Antibody Fv variants against a DUF2188 domain-containing protein

The target is a DUF2188 domain-containing protein from Caulobacterales: MPTYRAYRLDADREFRSGVWIDARNDLDAVQRAEELCDPATPFVEVRKADRVIDEVDCEEVAEEKPSVSRSGSRGVA

The starting Fv, numbered sequentially along each chain (H: heavy, L: light; target residues unprefixed), is: VH: QVQLVQSGAEVKKPGASVKVSCKASGYTFTSFLMHWVRQAPGQGLEWMGWIFPSDGETNFAQIFQGRVTLTRDTSISTAYMDLNRLKSDDTAVYYCARTLLLRPGIYTDGMDVWGAGTTVTVSS VL: DIQMTQSPSSLSASVGDRVTITCQASQDVYDELNWYQQQPGKAPKLLIYDATSLQTGVPSRFSGSGSGTDFTFTISSLQPEDIGTYYCQQTFSPFTFGGGTKLEIK

Modelled complex:
């Protein structure tokens, strides 16, 4: 089994669909999960087995990538 | 060219076992789940299980639990499906199918590349 | 197990017709639903994954919609090469195919 699972979540953080991620470590898995962000996918939850690694906020990822002057947003790393 | 080439047709008696092979080429065999799906004559598709070739981990449909074994040989990029205690209603075409790759390292549970199928006939 | 009920079991339509096939799940499968085409004598071909996403190389006349328990597959303008049997598949827990819809050209 690929080591990581990513759950695409809606605006209420309800499950929509899942994918498998083959990544070398937690950081790599989260970076790959950011690629699932789109207008229909506001959040992505990353898991390793039953353990939650991180939750990607897709709006913050888009704002961070344009390099806006806002502070306080956790970068996906 | 991505291909899944399956072994030839089999005729078996009730109570026997069958082993179907599925040789992959044109992609990195160890990076994709391999599914097994069967189709009885004139009937729909029935999922049997999957194997992850990298580590050999498997998952099975409940009705096949204990009767099906999925294995692989990574040195020749080949997956195997072994079904034991065959019954006449196991007569079907057996397919291997690769999981869908969306992006490098990201997979969904779709099945995008299929073998041509292996006919297994179980008759007394 | 999650049962998938496809409707209709068969249909006949003319070239250029809009064709609609439905799938109903016995419980919520969210967006975890795929559509396959199987032409006579061939292995299945993936058309749509995750309810609405068109697989690479699949013509845009094919589409999927729905979520939860009720899903629809549409061919906007039927072509002669679209003959075959269409299957839905849920992938939420673990995998179940619908019974199939046999599509024939008049």
């Amino acid at each position: 089994m690929p080591t990581y699972r990513a759950y695409r979540l809606d605006a209420d953080r309800e499950f929509r669909s899942g994918v498998w991620i083959d990544a070398r470590n937690d950081l790599d898995a989260v970076q790959r999960a950011e690629e699932l962000c789109d207008p229909a996918t506001p959040f992505v939850e990353v898991r390793k087995a039953d353990r939650v690694i991180d939750e990607v906020d897709c709006e913050e990822v888009a704002e961070e990538k344009p390099s806006v002057s806002r502070s306080g947003s956790r970068g996906v790393a | 060219q991505v291909q899944l080439v399956q072994s030839g047709a089999e005729v078996k008696k009730p109570g026997a076992s069958v082993k179907v092979s599925c040789k992959a080429s044109g992609y990195t065999f160890t990076s994709f789940l391999m599914h097994w799906v069967r189709q009885a004559p004139g009937q729909g598709l029935e999922w049997m299980g999957w194997i992850f070739p990298s580590d050999g981990e498997t998952n099975f449909a409940q009705i096949f639990q204990g009767r099906v074994t999925l294995t692989r040989d990574t040195s020749i990029s080949t997956a195997y499906m072994d079904l034991n205690r065959l019954k006449s209603d196991d007569t079907a075409v057996y397919y291997c199918a690769r999981t869908l790759l969306l992006r490098p390292g990201i997979y969904t549970d779709g099945m995008d590349v299929w073998g041509a199928g292996t006919t297994v006939t179980v008759s007394s | 197990d999650i049962q998938m009920t496809q409707s209709p079991s068969s249909l006949s339509a003319s070239v250029g017709d809009r064709v609609t096939i439905t799938c109903q799940a016995s419980q919520d499968v969210y967006d975890e639903l795929n559509w396959y085409q199987q032409q006579p004598g061939k292995a299945p071909k993936l058309l749509i994954y995750d309810a609405t996403s068109l697989q690479t190389g699949v013509p845009s006349r094919f589409s999927g919609s729905g979520s939860g328990t009720d899903f629809t597959f549409t061919i906007s303008s039927l072509q002669p090469e679209d003959i075959g049997t269409y299957y839905c598949q849920q992938t939420f827990s673990p995998f179940t195919f619908g019974g199939g819809t046999k599509l024939e050209i008049k």

All structures and outcomes described here come from computation, and none has been measured at the bench.

1. H:Y107E is predicted to be strongly deleterious relative to the starting design, which remains the parent. In CDR-H3, H:Y107 shares a backbone hydrogen bond with the strand residue W20 and rests against it; with glutamate, the complex cannot be modelled reliably. A charged side chain is probably a poor substitute for a ring beside tryptophan.

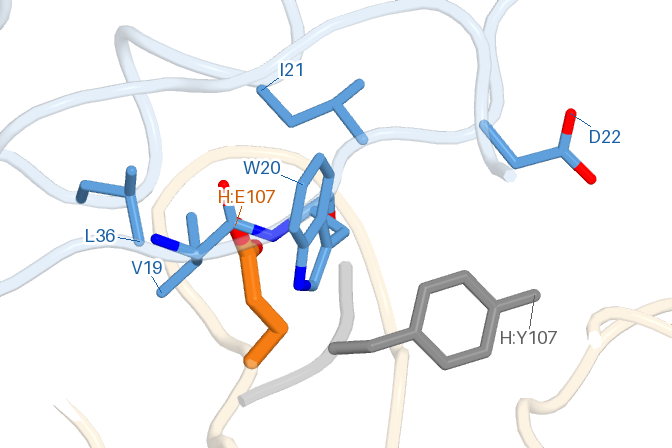
H:Y107E overlaid on the parent's pose near W20 and D22, with the old side chain gray, the new one orange and target residues blue. Each close-up shows one of several predicted models, with close polar atoms joined by dashes; some don't hold up in repeat predictions, and the text doesn't count them.

2. H:R103Y/L:D31E outperforms the parent in silico and replaces it. Tyrosine lies against the helix residue E35, as arginine did, and H:I106 now reaches E35 too. In CDR-L1, the longer acid preserves the backbone hydrogen bond, close contact and salt bridge with R16. The contacts change little, and neither edit can be credited alone.

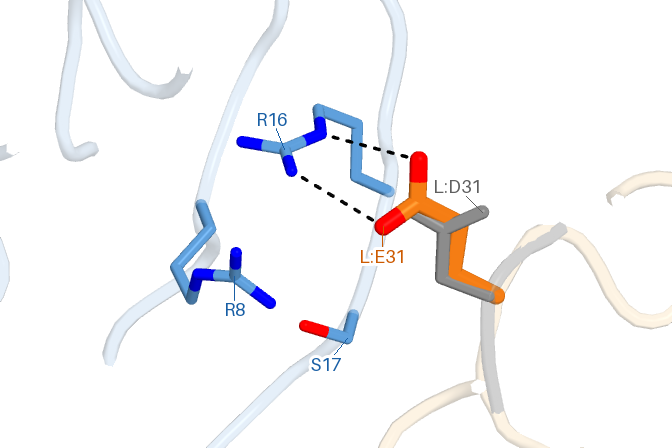
L:D31E beside R8, R16 and S17.

3. With L:E31I, the modelled interaction gets weaker. Isoleucine keeps the backbone bond to R16 and touches both R16 and S17, but cannot form the salt bridge. That charge pair seems to be worth more than the added contacts, which include a hydrogen bond from H:S31 to D22.

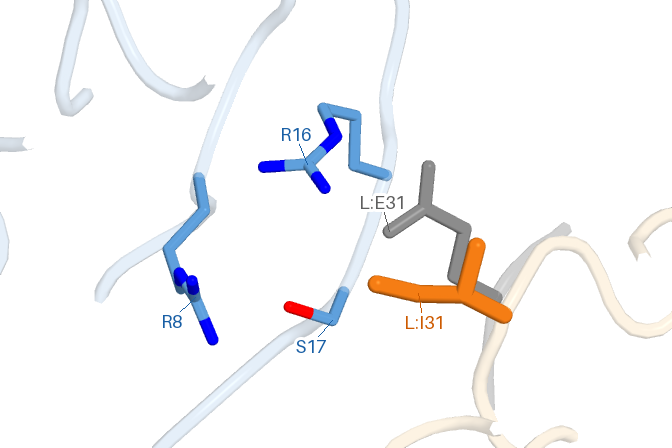
L:E31I with R8, R16 and S17.

4. H:F52V/L:D50N gives a large predicted loss. H:F52 in CDR-H2 covers M1 and P2, whereas valine makes no lasting contact. In CDR-L2, asparagine gives up the salt bridge to R8 and only grazes R8 and S17. Either loss could be responsible, and a new contact between H:L33 and W20 does not compensate.

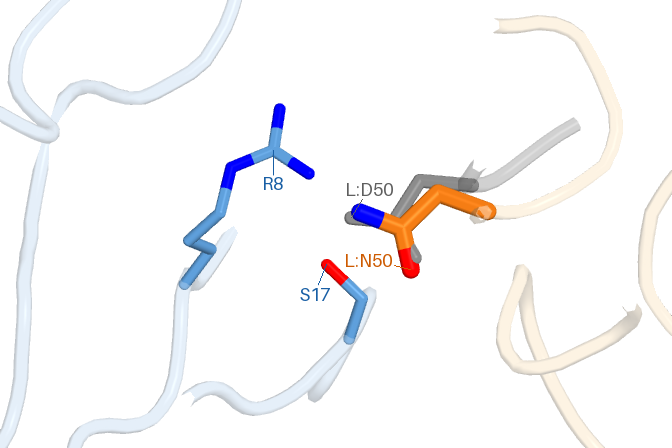
L:D50N near R8 and S17.

5. H:I106T is predicted to diminish binding sharply. Isoleucine spans V19 on the strand and R32 and E35 on the helix; threonine retains only V19, although H:Y103 picks up L36. The smaller, more polar side chain appears unable to bridge strand and helix.

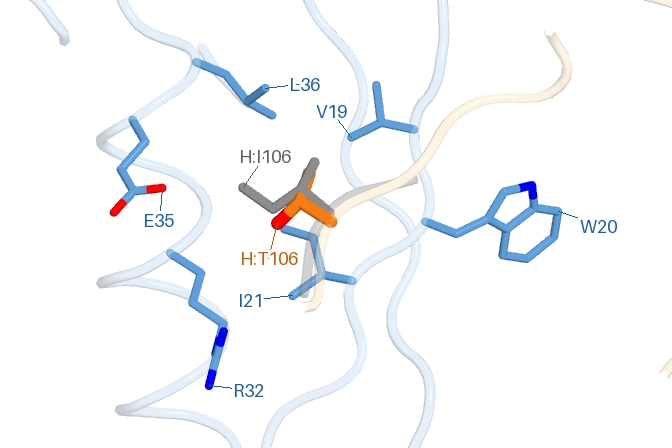
H:I106T among V19, R32, E35 and L36.

6. H:F52W/L:E32H underperforms badly in silico and yields no dependable binding geometry. In the parent, L:E32 forms a salt bridge with R5, hydrogen-bonds to the G18 backbone and sits against F15 and S17. Histidine may disrupt this network, or tryptophan may be too bulky beside M1 and P2; the two effects are not separated.

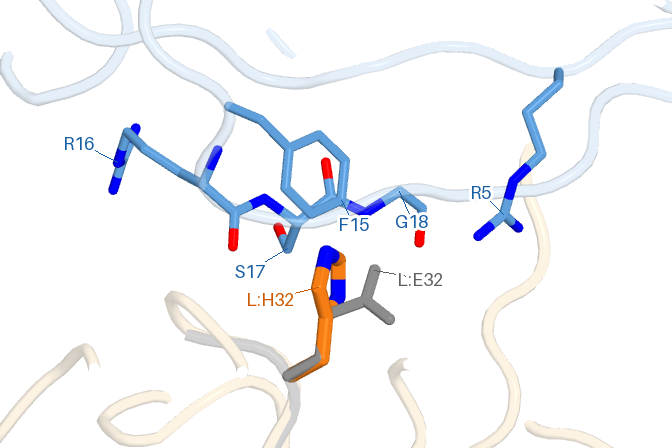
L:E32H overlaid on the parent's pose, with R5, F15, S17 and G18.

7. H:P104L/L:E31S/L:E32V is predicted to be highly deleterious, and its placement on the target is uncertain. It removes the acids paired with R16 and R5, along with a proline whose backbone hydrogen-bonds to R32. Lost charge complementarity and a more flexible CDR-H3 are both plausible causes.

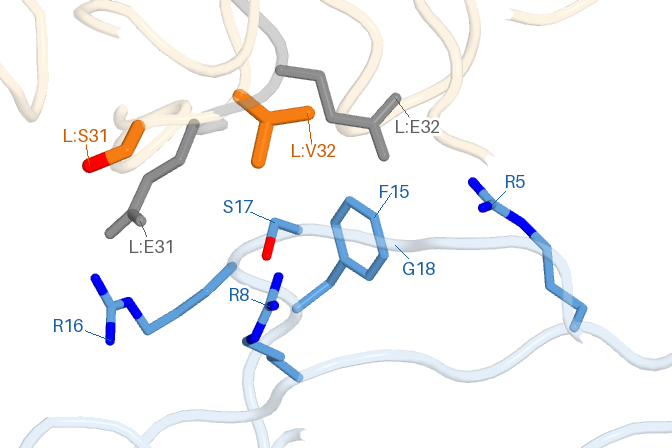
L:E31S/L:E32V near R5, F15, R16 and G18.

8. H:I106H brings a large predicted loss. Histidine keeps the contacts with V19, R32 and E35, adds I21 and L36, and hydrogen-bonds to the R32 backbone. Elsewhere, H:L102 meets V19 and L:D50 bonds to S17. These additions do not explain the result, though burying a polar ring among aliphatic residues may be costly.

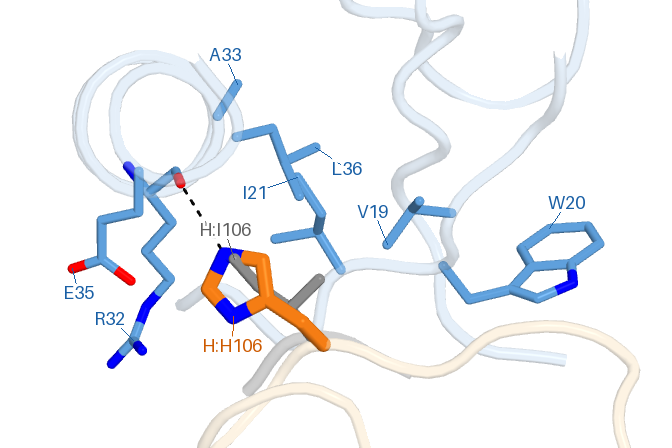
H:I106H among V19, I21, R32, E35 and L36.

9. The modelled interaction becomes far weaker with H:G105E/H:I106Y, for which no trustworthy pose emerges. H:G105 shares a backbone hydrogen bond with D22, so glutamate would bring like charges together. Tyrosine may also overfill the space isoleucine occupies between V19 and the helix.

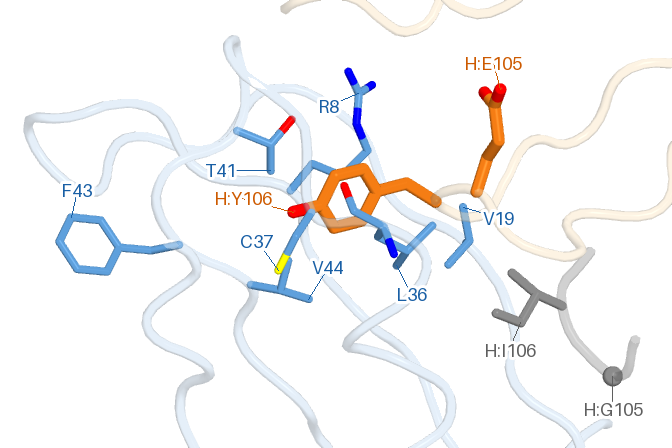
H:G105E/H:I106Y overlaid on the parent's pose, with V19, L36, C37 and F43.

10. H:D109Q/L:E32L is predicted to diminish binding greatly, leaving the arrangement of the complex unresolved. The parent uses H:D109 to hydrogen-bond to W20 and L:E32 to engage R5 and G18. Leucine can make neither of the latter polar contacts, but its effect is entangled with that of the glutamine.

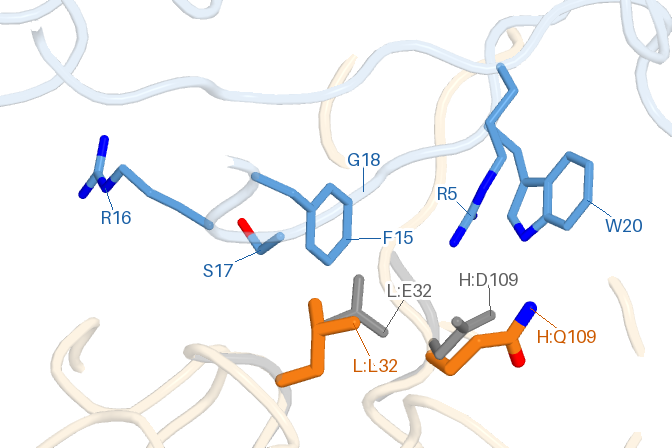
H:D109Q/L:E32L overlaid on the parent's pose, with R5, G18 and W20.

11. H:I106L is predicted to be neutral, and the parent keeps isoleucine. Leucine holds V19 and R32 while trading E35 for I21 and L36; H:S31 gains a bond to D22 and H:L102 a contact with V19. Set against threonine and histidine, this suggests that the site prefers a sizeable aliphatic side chain, with some freedom in its branching.

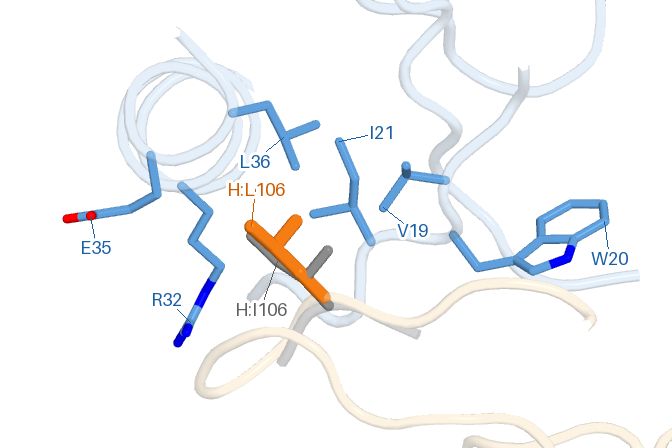
H:I106L among V19, I21, R32, E35 and L36.

12. H:L102F falls far below the parent in silico. Leucine only brushes V19, yet the phenylalanine variant cannot be placed with confidence. So slight a contact does not account for the loss; the larger ring might disturb the conformation of CDR-H3.

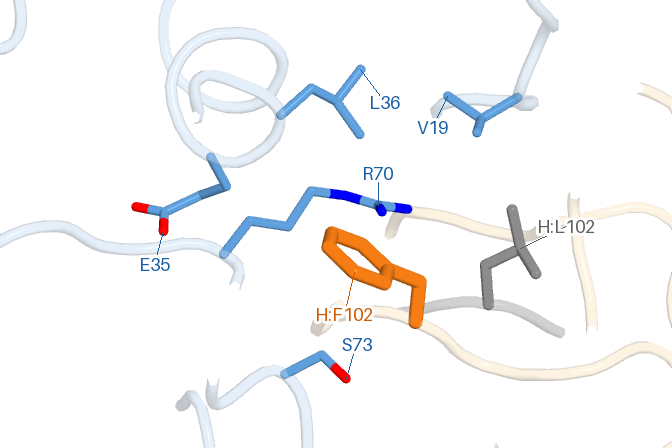
H:L102F with V19, E35 and L36.

13. H:G105H is predicted to boost binding and is carried forward. The backbone bond to D22 survives, and the new side chain lies against D22 and R32. H:Y103 gains L36, while H:P104 loses its backbone bond to R32. The benefit probably comes from covering surface that glycine leaves open.

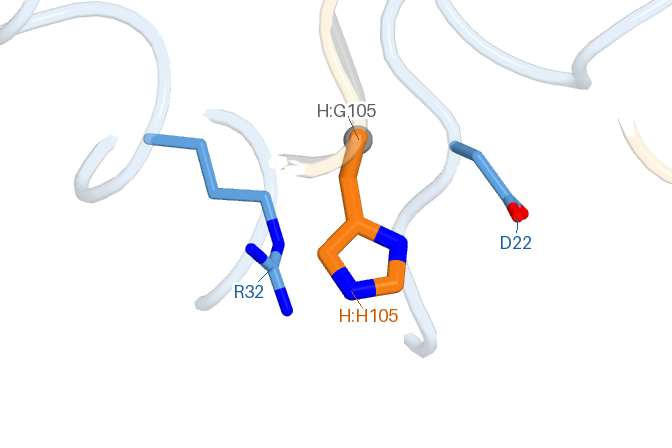
H:G105H beside D22 and R32.

14. H:I106L/H:Y107F/L:D50R produces a large predicted loss, with no well-defined complex. Arginine replaces the acid paired with R8, inviting repulsion, and phenylalanine removes the hydroxyl from the ring beside W20. Because H:I106L alone is neutral in the previous parent, suspicion falls on these other two edits.

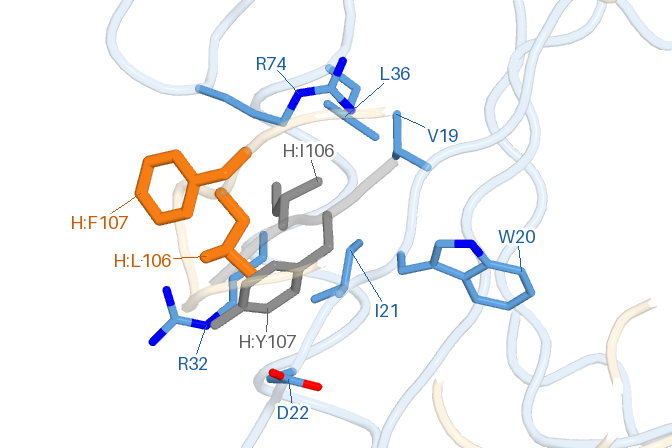
H:I106L/H:Y107F near V19, W20, D22 and R32.

15. L:F92N leaves the modelled interaction about as strong as before and is not retained. The CDR-L3 phenylalanine leans on F15, which asparagine scarcely reaches, and H:D55 gains a hydrogen bond to the M1 backbone. The aromatic contact appears dispensable.

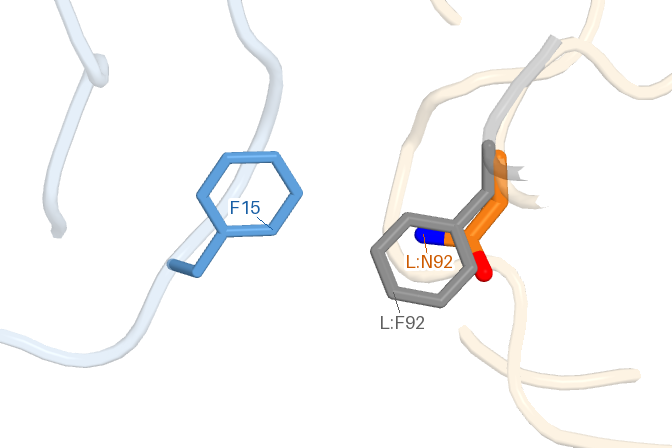
L:F92N beside F15.

16. H:W50F/H:F52Y performs on a par with the parent in silico and is not adopted. Both new rings still touch M1, tyrosine also keeps P2, and H:D55 again bonds to the M1 backbone. The target's N-terminus seems to accept either aromatic pair.

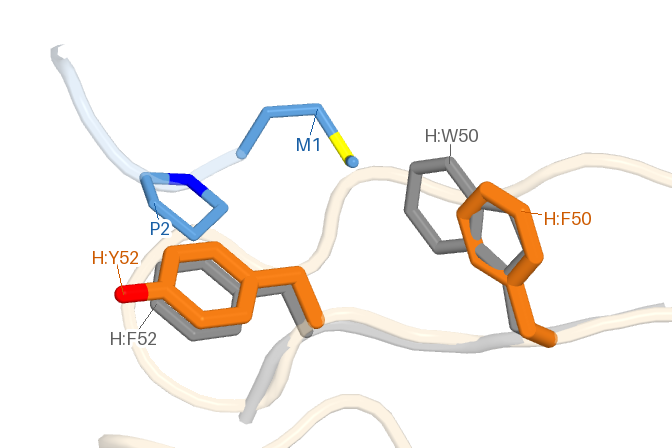
H:W50F/H:F52Y with M1 and P2.

17. H:Y103V is predicted to be deleterious. Tyrosine extends over E35 and L36, whereas valine hardly reaches E35. H:I106 also shifts from R32 and E35 to L36, and new contacts of H:L33 with W20 and H:Y107 with D22 do not make up the difference. A longer side chain is probably needed to cover the helix.

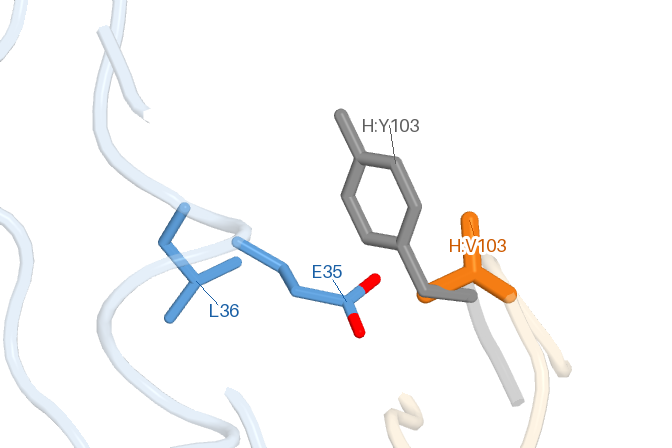
H:Y103V beside E35 and L36.

18. H:T99N/L:Y30H/L:D50H delivers a predicted gain and is kept. L:H30 maintains tyrosine's contacts with F15 and R16 and adds a hydrogen bond to the F15 backbone. L:H50 exchanges the R8 salt bridge for hydrogen bonds to R8 and S17, and nestles against S17. Neither H:T99 nor H:N99 engages the target consistently. Elsewhere, H:T108 gains a bond to the G18 backbone, while H:D109 loses its links to R5 and W20. The new hydrogen bonds along the strand may explain the gain, but no single edit is isolated.

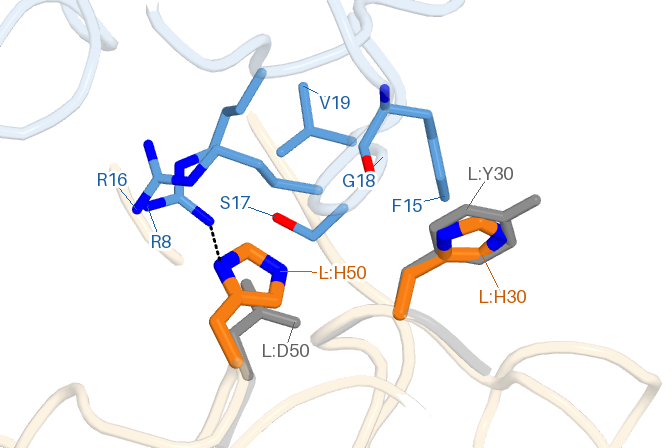
L:Y30H/L:D50H with R8, F15, R16 and S17.

The best design overall is variant 18, which carries H:T99N/H:R103Y/H:G105H/L:Y30H/L:D31E/L:D50H. It far outperforms the starting design in silico, and its interface is modelled with confidence.

Its sequence is: VH: QVQLVQSGAEVKKPGASVKVSCKASGYTFTSFLMHWVRQAPGQGLEWMGWIFPSDGETNFAQIFQGRVTLTRDTSISTAYMDLNRLKSDDTAVYYCARNLLLYPHIYTDGMDVWGAGTTVTVSS VL: DIQMTQSPSSLSASVGDRVTITCQASQDVHEELNWYQQQPGKAPKLLIYHATSLQTGVPSRFSGSGSGTDFTFTISSLQPEDIGTYYCQQTFSPFTFGGGTKLEIK

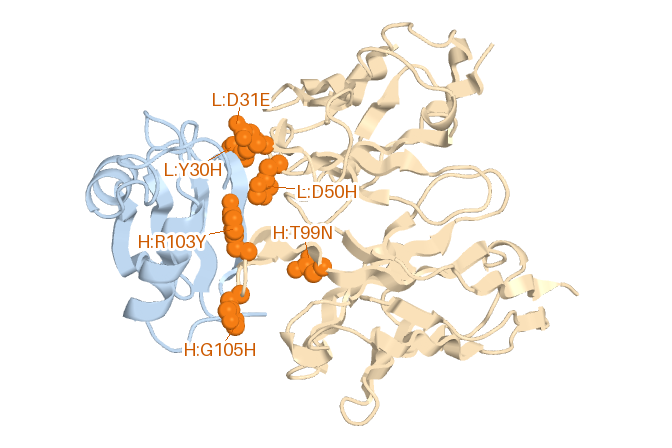
The whole final complex, with the target pale blue, the binder pale orange and side chains that differ from the start as orange spheres.

The predictions favor a binder that follows the target from F15 to D22 with hydrogen bonds to its backbone, while CDR-H3 also covers the helix at R32, E35 and L36. In that loop they favor a long side chain such as H:Y103 over the helix, H:H105 against D22 and R32, an aliphatic residue such as H:I106 or leucine between strand and helix, and the aromatic H:Y107 beside W20. On the light chain, they favor the acid L:E31 facing R16 and, on the evidence of combined edits only, L:E32 facing R5 and the hydrogen-bonding histidines L:H30 and L:H50. There is more latitude at L:F92 and in the aromatic pair near M1.

The changes predicted to diminish binding, and so best avoided, are polar replacements for H:I106, an acid in place of H:Y107, a bulky ring in place of H:L102, a short side chain in place of H:Y103 and loss of the charge on L:E31. An acid beside D22 and an arginine facing R8 are also suspect, although neither is tested alone.